# Fitting a minibinder to a replication protein A subunit

The surface this binder covers is a patch of β-strands bearing hydrophobic and aromatic side chains, bordered by loops with many charged and polar residues. It belongs to the replication protein A 70 kDa DNA-binding subunit B-like protein from Solanaceae. All structures and outcomes here are computational predictions, and none has been measured.

Target sequence: MGERLTINMITPNAEEWTCKIQVIDKSRPKDNKEKTKKYQLMTLQDEEENQVQAIMFNADITHFEDLFDPFHTYLVSVAQVKESSYLYANPLNKFIWIIDRSTIVEPIEKATPPEDPLPRQRG

Starting binder sequence: SLLDRREKLKLIRDFQQFMRNFQEEHKEFLEEAKENGLDPEEVKRYTEDYEDMQDFFQDQMEDIQEDQ

Structure prediction before any mutation:
């Protein structure tokens, strides 16, 4: 387990960090203008309600297609952090996270509750 | 649109300066990677991400310029 940081503590120079995030929005994948690449944007939020945009490209979109479900929570480690252009009126954060194949993403499931276990049900 | 011609030209100029700075930061990374002997596969991955981000920023600016 790396050190847990909040979104506001994470900069391009941060090393070996982990951040607990909830996926607030996941846009559909889009083509670039030349239709040679795809990108997909997400909005992530930490426990202090700080927000950041994250982006995936090309094969990374497919690699993570079963992760980052909206309103689910994940531990994200060592995404690449870049300055974003504020010229796009990015109101969320002056940084953007790139999620690529080197990024570690772990879903967080509820601890086993003190209620009866779910039966092995059919659906 | 809400932007007049002068404001659009300033926005374009500021964006071009941002992209120049973005490119310079990547060039500096490449020089440090050579000096420090970073894993070539990591350098390739960072470079691919840089190029993808560069294309993304450029497309977003072109959408702003084409906004009627």

The 68-residue binder lays its second helix across the strands, while its first helix meets the target around S84 to L87. Mutations always refer to the binder. Each design is made from, and compared with, the parent sequence, meaning the best so far.

## D52W/D59E

Problem: What happens when the second helix takes D52W/D59E?

Solution: The design ranks far worse than the parent sequence. Binder D52 originally forms a salt bridge with target K37 and rests against target F57, while binder D59 hydrogen-bonds to the backbone of target K33. The mutant cannot be placed reliably, so its contacts are unknown.

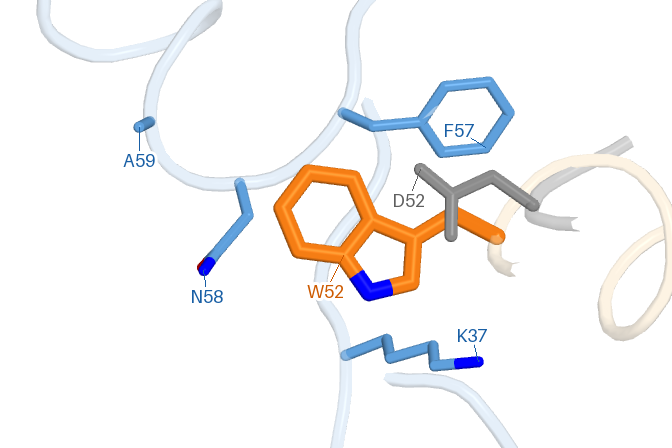
D52W beside target K37, F57 and N58, with the old side chain gray, the new one orange and target residues blue. Only one of the repeated predictions is pictured each time, with dashes for its possible hydrogen bonds; the text goes by what most predictions agree on, which may be fewer bonds.

## R45I/Y46R

Problem: How do the neighboring second-helix mutations R45I/Y46R fare?

Solution: The pair outperforms in silico and becomes the parent sequence. Binder R45 had a salt bridge to target D100 and a hydrogen bond to target S102; isoleucine instead lies against target D100 and R101. Arginine at 46 keeps the tyrosine's contact with target Q80 and adds a hydrogen bond, and binder E41 now pairs with target R101. These gains may outweigh the losses, though neither mutation is tested alone.

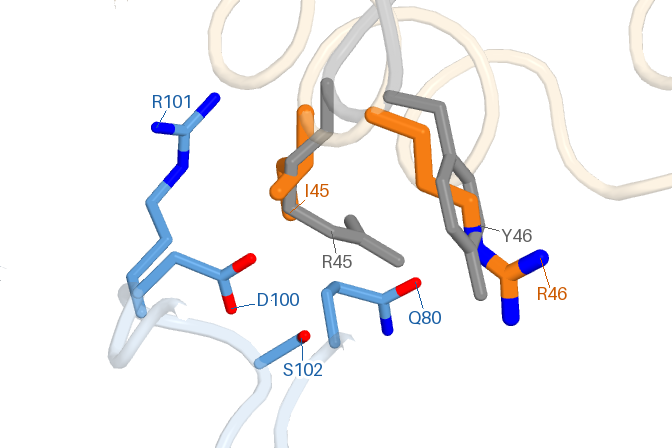
R45I/Y46R with target Q80, D100, R101 and S102.

## F18D/D49Y

Problem: What comes of F18D/D49Y, one mutation in each helix?

Solution: It scores far below the parent sequence. Binder D18 hydrogen-bonds to target S85 but loses the phenylalanine's contact with target E83. Binder Y49 replaces an acid close to target D60 and D100, reaching target F57 and hydrogen-bonding to D60. That looks favorable, but the bridge from binder E41 to target R101 disappears, so the larger ring may disturb the neighboring fit.

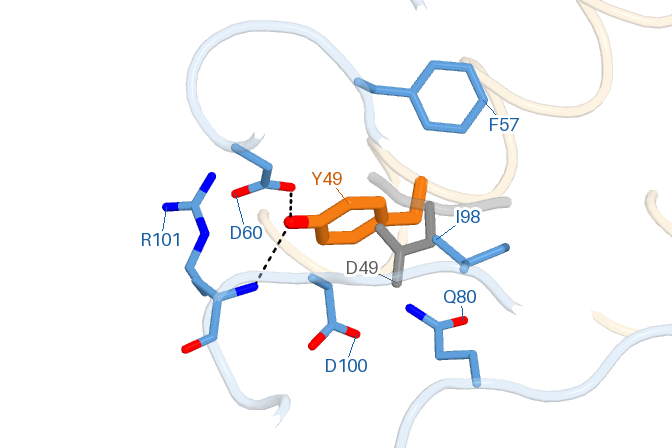
D49Y among target F57, D60, I98 and D100.

## I12V/F15Y

Problem: Does I12V/F15Y in the first helix alter the ranking?

Solution: The design ranks about level, and the parent sequence stays. Binder position 12 has no lasting target contact either way, while the ring at 15 moves from target L87 to Y86. Binder E25 and Y50 gain polar contacts with target K82, without evident benefit.

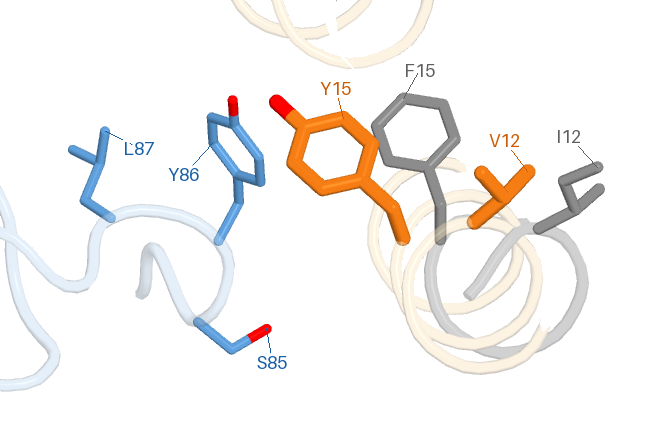
I12V/F15Y with target S85, Y86 and L87.

## F18D/F56A

Problem: What follows when F18D/F56A replaces a phenylalanine in each helix?

Solution: The design underperforms heavily in silico. Binder F56 nestles among target Y39, L41, I55 and F57, whereas alanine reaches only the last. Binder D18 trades packing along target E83 to S85 for a hydrogen bond to S85. Lost nonpolar burial is a likely cause, with each mutation's share unresolved.

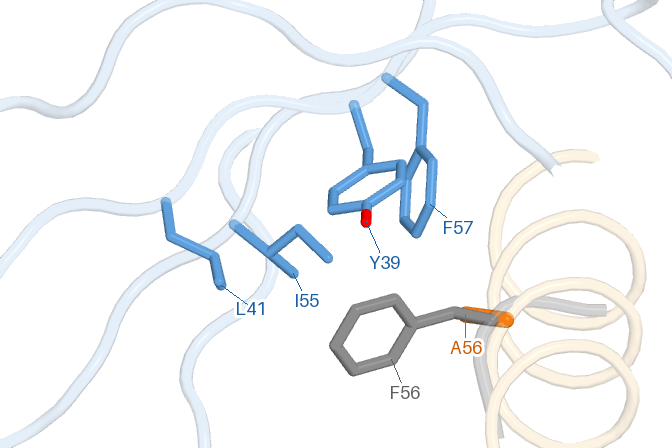
F56A facing target Y39, L41, I55 and F57.

## R46K/F57V

Problem: How does the second helix respond to R46K/F57V?

Solution: This pair ranks far worse. Binder K46 loses the hydrogen bond to target Q80, although it gains a salt bridge with target D100. Binder F57 touches target S85, but the shorter valine finds no stable partner. Reduced reach at either position may matter.

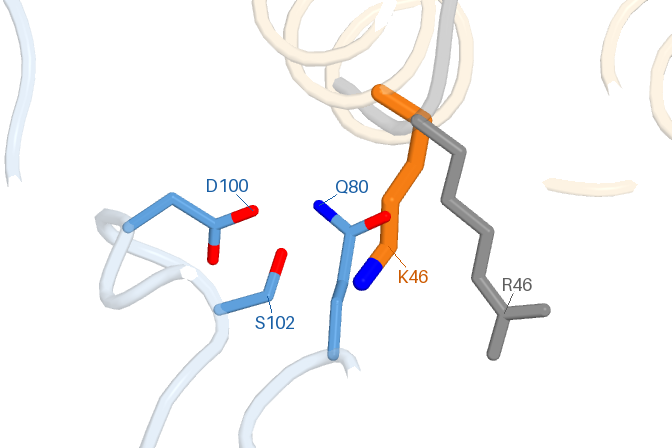
R46K near target Q80, D100 and S102.

## R46K/D52L

Problem: Where does R46K/D52L, also in the second helix, rank?

Solution: It scores below the parent sequence. Lysine again touches target Q80 without hydrogen-bonding. Binder L52 still sits against target K37 and F57 but cannot form aspartate's salt bridge, suggesting that packing alone does not replace these polar interactions.

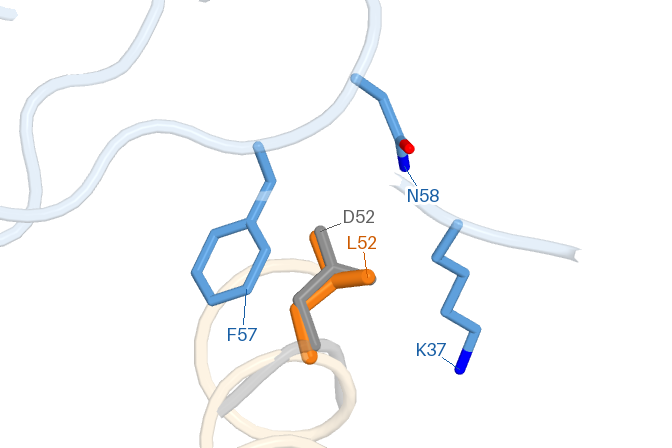
D52L alongside target K37, F57 and N58.

## I45E/E51W/D59S/E66Y

Problem: What is the effect of I45E/E51W/D59S/E66Y, spread along the second helix?

Solution: The design ranks far worse. In the parent sequence, binder I45 meets target D100 and R101, binder E51 grazes target K37, and binder D59 and E66 engage target K33. No dependable arrangement emerges for the mutant. An added acid beside target D100 or disruption around K33 could contribute.

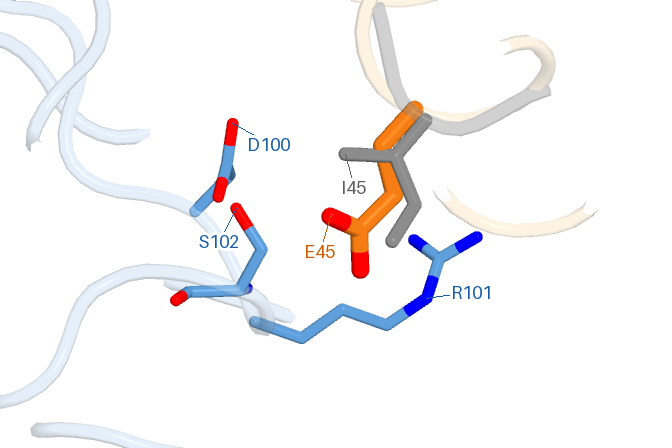
I45E laid onto the earlier design's pose, with target D100, R101 and S102.

## F18L/I64V

Problem: What happens when F18L/I64V trims a nonpolar side chain in each helix?

Solution: The ranking is essentially unchanged, and the parent sequence is kept. Binder L18 preserves phenylalanine's contacts with target E83, S84 and S85, so a ring seems unnecessary there. Binder V64 loses isoleucine's contact with target L87.

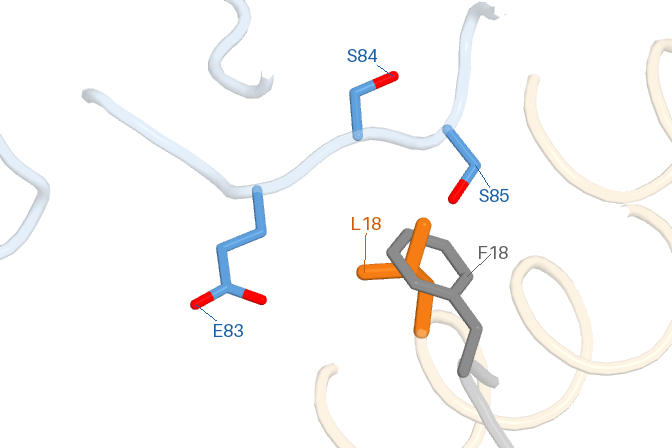
F18L against target E83, S84 and S85.

## D49E/F57M

Problem: How does the second-helix pair D49E/F57M compare?

Solution: It underperforms by a wide margin in silico. Binder E49 still touches target I98 and remains near acidic D100, but no longer packs against it. Binder M57 loses the ring's contact with target S85, and binder E41 loses its bridge to target R101. Preserving charge and hydrophobicity apparently does not preserve fit.

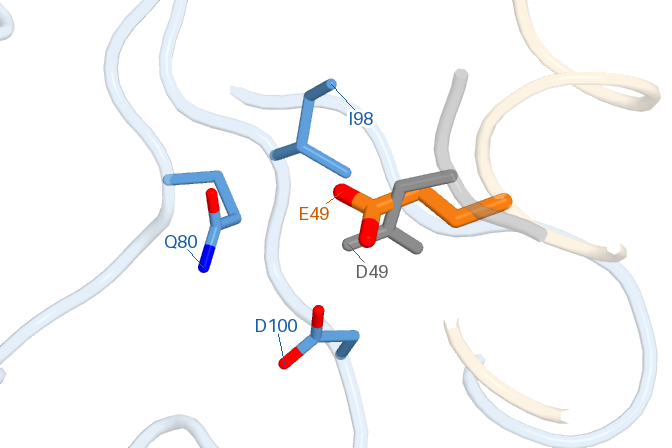
D49E near target Q80, I98 and D100.

## R46Q/D55W

Problem: What results when R46Q/D55W replaces two charged second-helix residues?

Solution: The design ranks worse. Binder Q46 retains the hydrogen bond to target Q80. Binder W55 spreads over target N32, K37, Y39 and F57 but gives up aspartate's salt bridge with K37. Broader contact may not compensate for removing one or both charges.

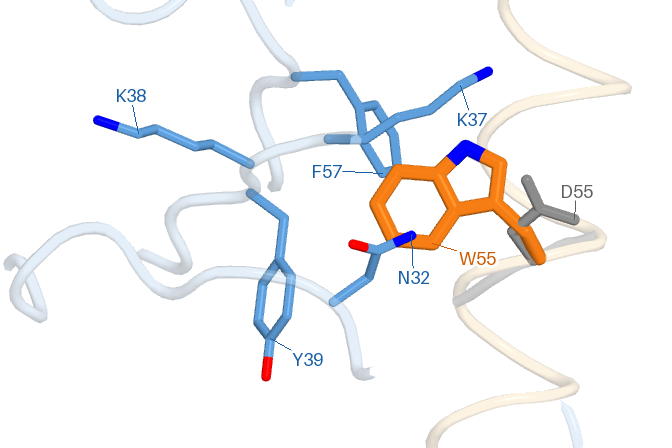
D55W among target N32, K37, Y39 and F57.

## F18M/D49F/D59A/Q60A

Problem: How does F18M/D49F/D59A/Q60A, spanning both helices, perform?

Solution: It scores far below the parent sequence. The original residues contact, respectively, target E83 to S85, I98 and D100, K33, and Y88. With no trustworthy model of the new complex, the contacts cannot identify the cause.

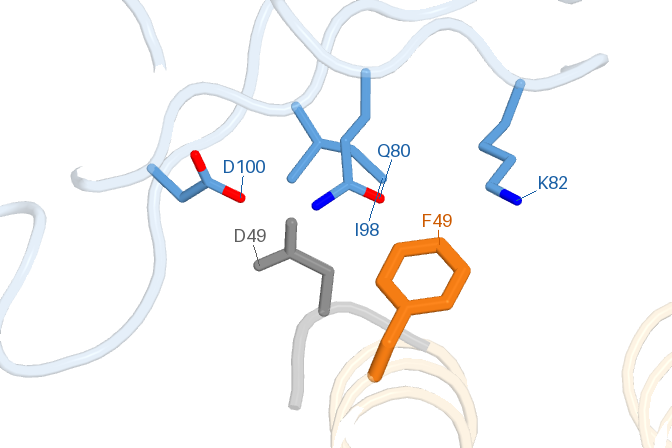
D49F with target Q80, K82, I98 and D100.

## S1Q/F18L/F22L/D52S

Problem: What does S1Q/F18L/F22L/D52S do across the N-terminus and both helices?

Solution: The design ranks far worse, and the binder shifts on the target. Binder position 1 stays out of contact, and both leucines meet target K82, with binder L18 leaving target E83 to S85. Binder S52 hydrogen-bonds to target N58 but loses the salt bridge with target K37, which may help position the helix.

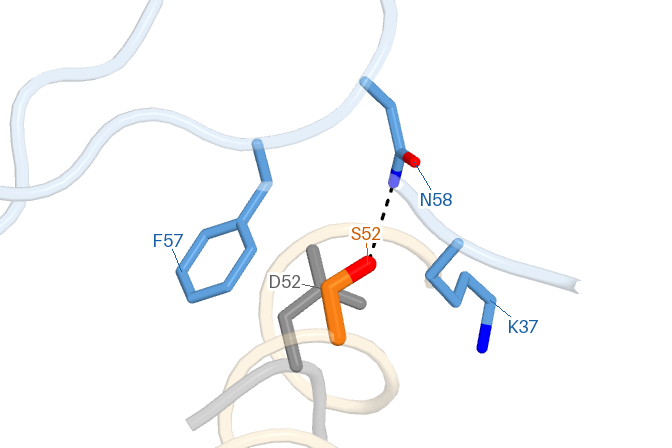
D52S beside target K37, F57 and N58.

## Q60G/E66D

Problem: Does Q60G/E66D, late in the second helix, make a difference?

Solution: It scores about the same and is not carried forward. Binder G60 replaces glutamine's packing against target Y88 with a backbone hydrogen bond. The shorter binder D66 loses the salt bridge to target K33, suggesting that this peripheral pairing is dispensable.

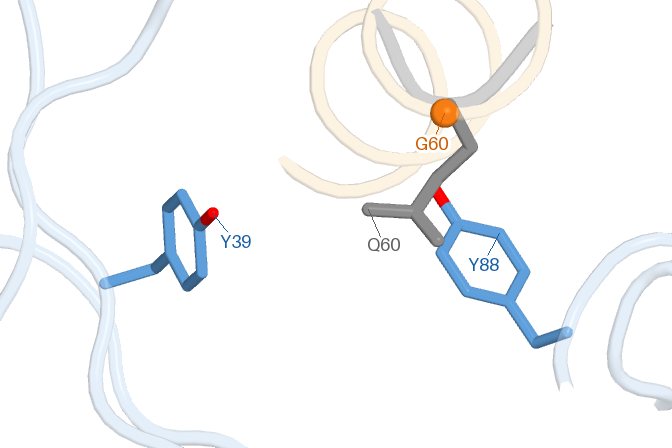
Q60G with target Y39 and Y88.

## D52S/D67N

Problem: What happens when D52S/D67N replaces acids in the second helix and the tail?

Solution: The design falls far below the parent sequence. Binder position 67 has no persistent target contact before or after, which points toward position 52. Serine there again exchanges the salt bridge to target K37 for a hydrogen bond to target N58, apparently a poor substitute.

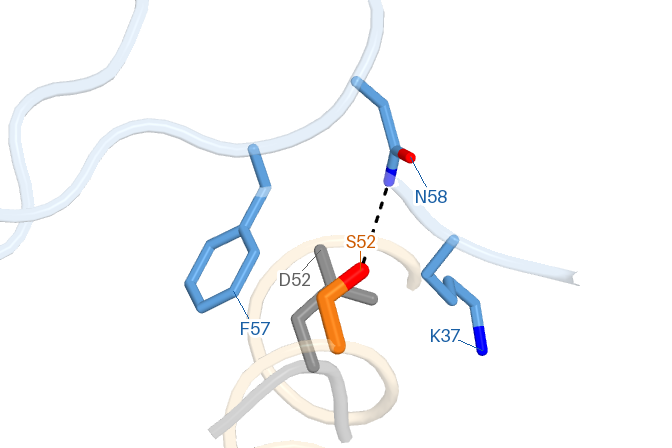
D52S facing target K37, F57 and N58.

## F15Y/F18L/F22L/E24R

Problem: How does F15Y/F18L/F22L/E24R, all in the first helix, fare?

Solution: It outperforms in silico and becomes the parent sequence. The ring at binder position 15 moves from target L87 to S85, and binder L18 keeps the contacts with target E83 to S85. Binder L22 only brushes target K82, where phenylalanine packed, and position 24 stays off the interface. Binder L11 now reaches target Y88, while binder E25 and Y50 engage target K82. Those K82 contacts also appear in designs that do not improve, so they cannot alone explain the gain, and no single mutation earns the credit.

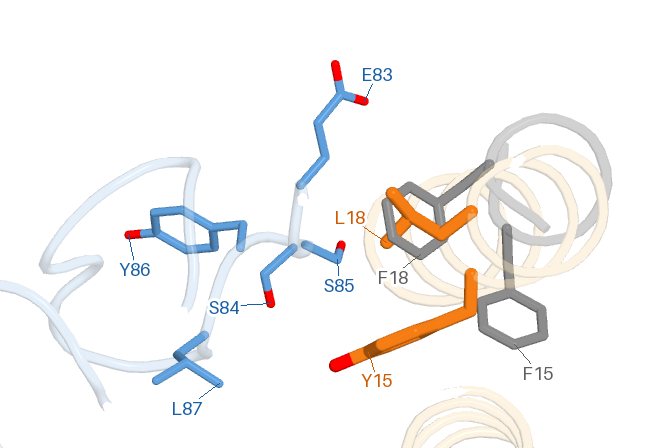
F15Y/F18L along target E83, S84, S85, Y86 and L87.

## The resulting binder

The best design overall carries F15Y/F18L/F22L/E24R/R45I/Y46R and ranks better than the start.

Final sequence: SLLDRREKLKLIRDYQQLMRNLQREHKEFLEEAKENGLDPEEVKIRTEDYEDMQDFFQDQMEDIQEDQ

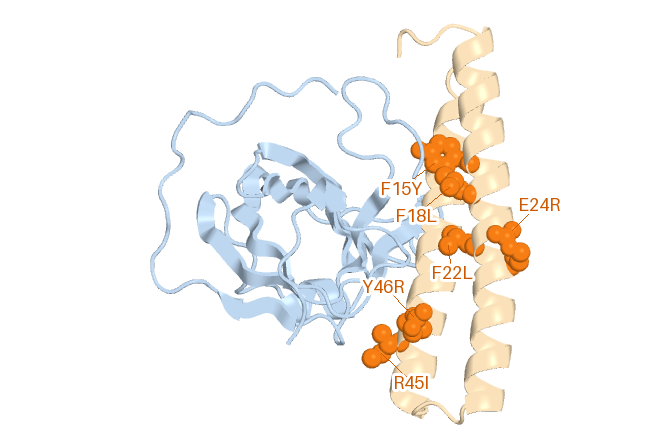
The whole final complex, with the target pale blue, the binder pale orange and side chains that differ from the start as orange spheres.

## What this target wants

The predictions favor a nonpolar center on the binder's second helix: a large aromatic F56 against target Y39, L41, I55 and F57, with binder M53 beside target F57 and I98. Around it, they favor binder D52 and D55 pairing with target K37, binder I45 against target D100 and R101, and binder R46 hydrogen-bonding to target Q80. On the first helix, they favor leucine or phenylalanine at 18, with the best result when L18 accompanies Y15, L22 and R24.

Because mutations come in groups, these preferences are inferences. The clearest warning is against removing the acid at binder position 52. Designs that replace binder D49 or F57, shrink F56 or put aspartate at 18 also rank far worse, even when they gain hydrogen bonds. Binder positions 60, 64 and 66 appear more tolerant of smaller side chains.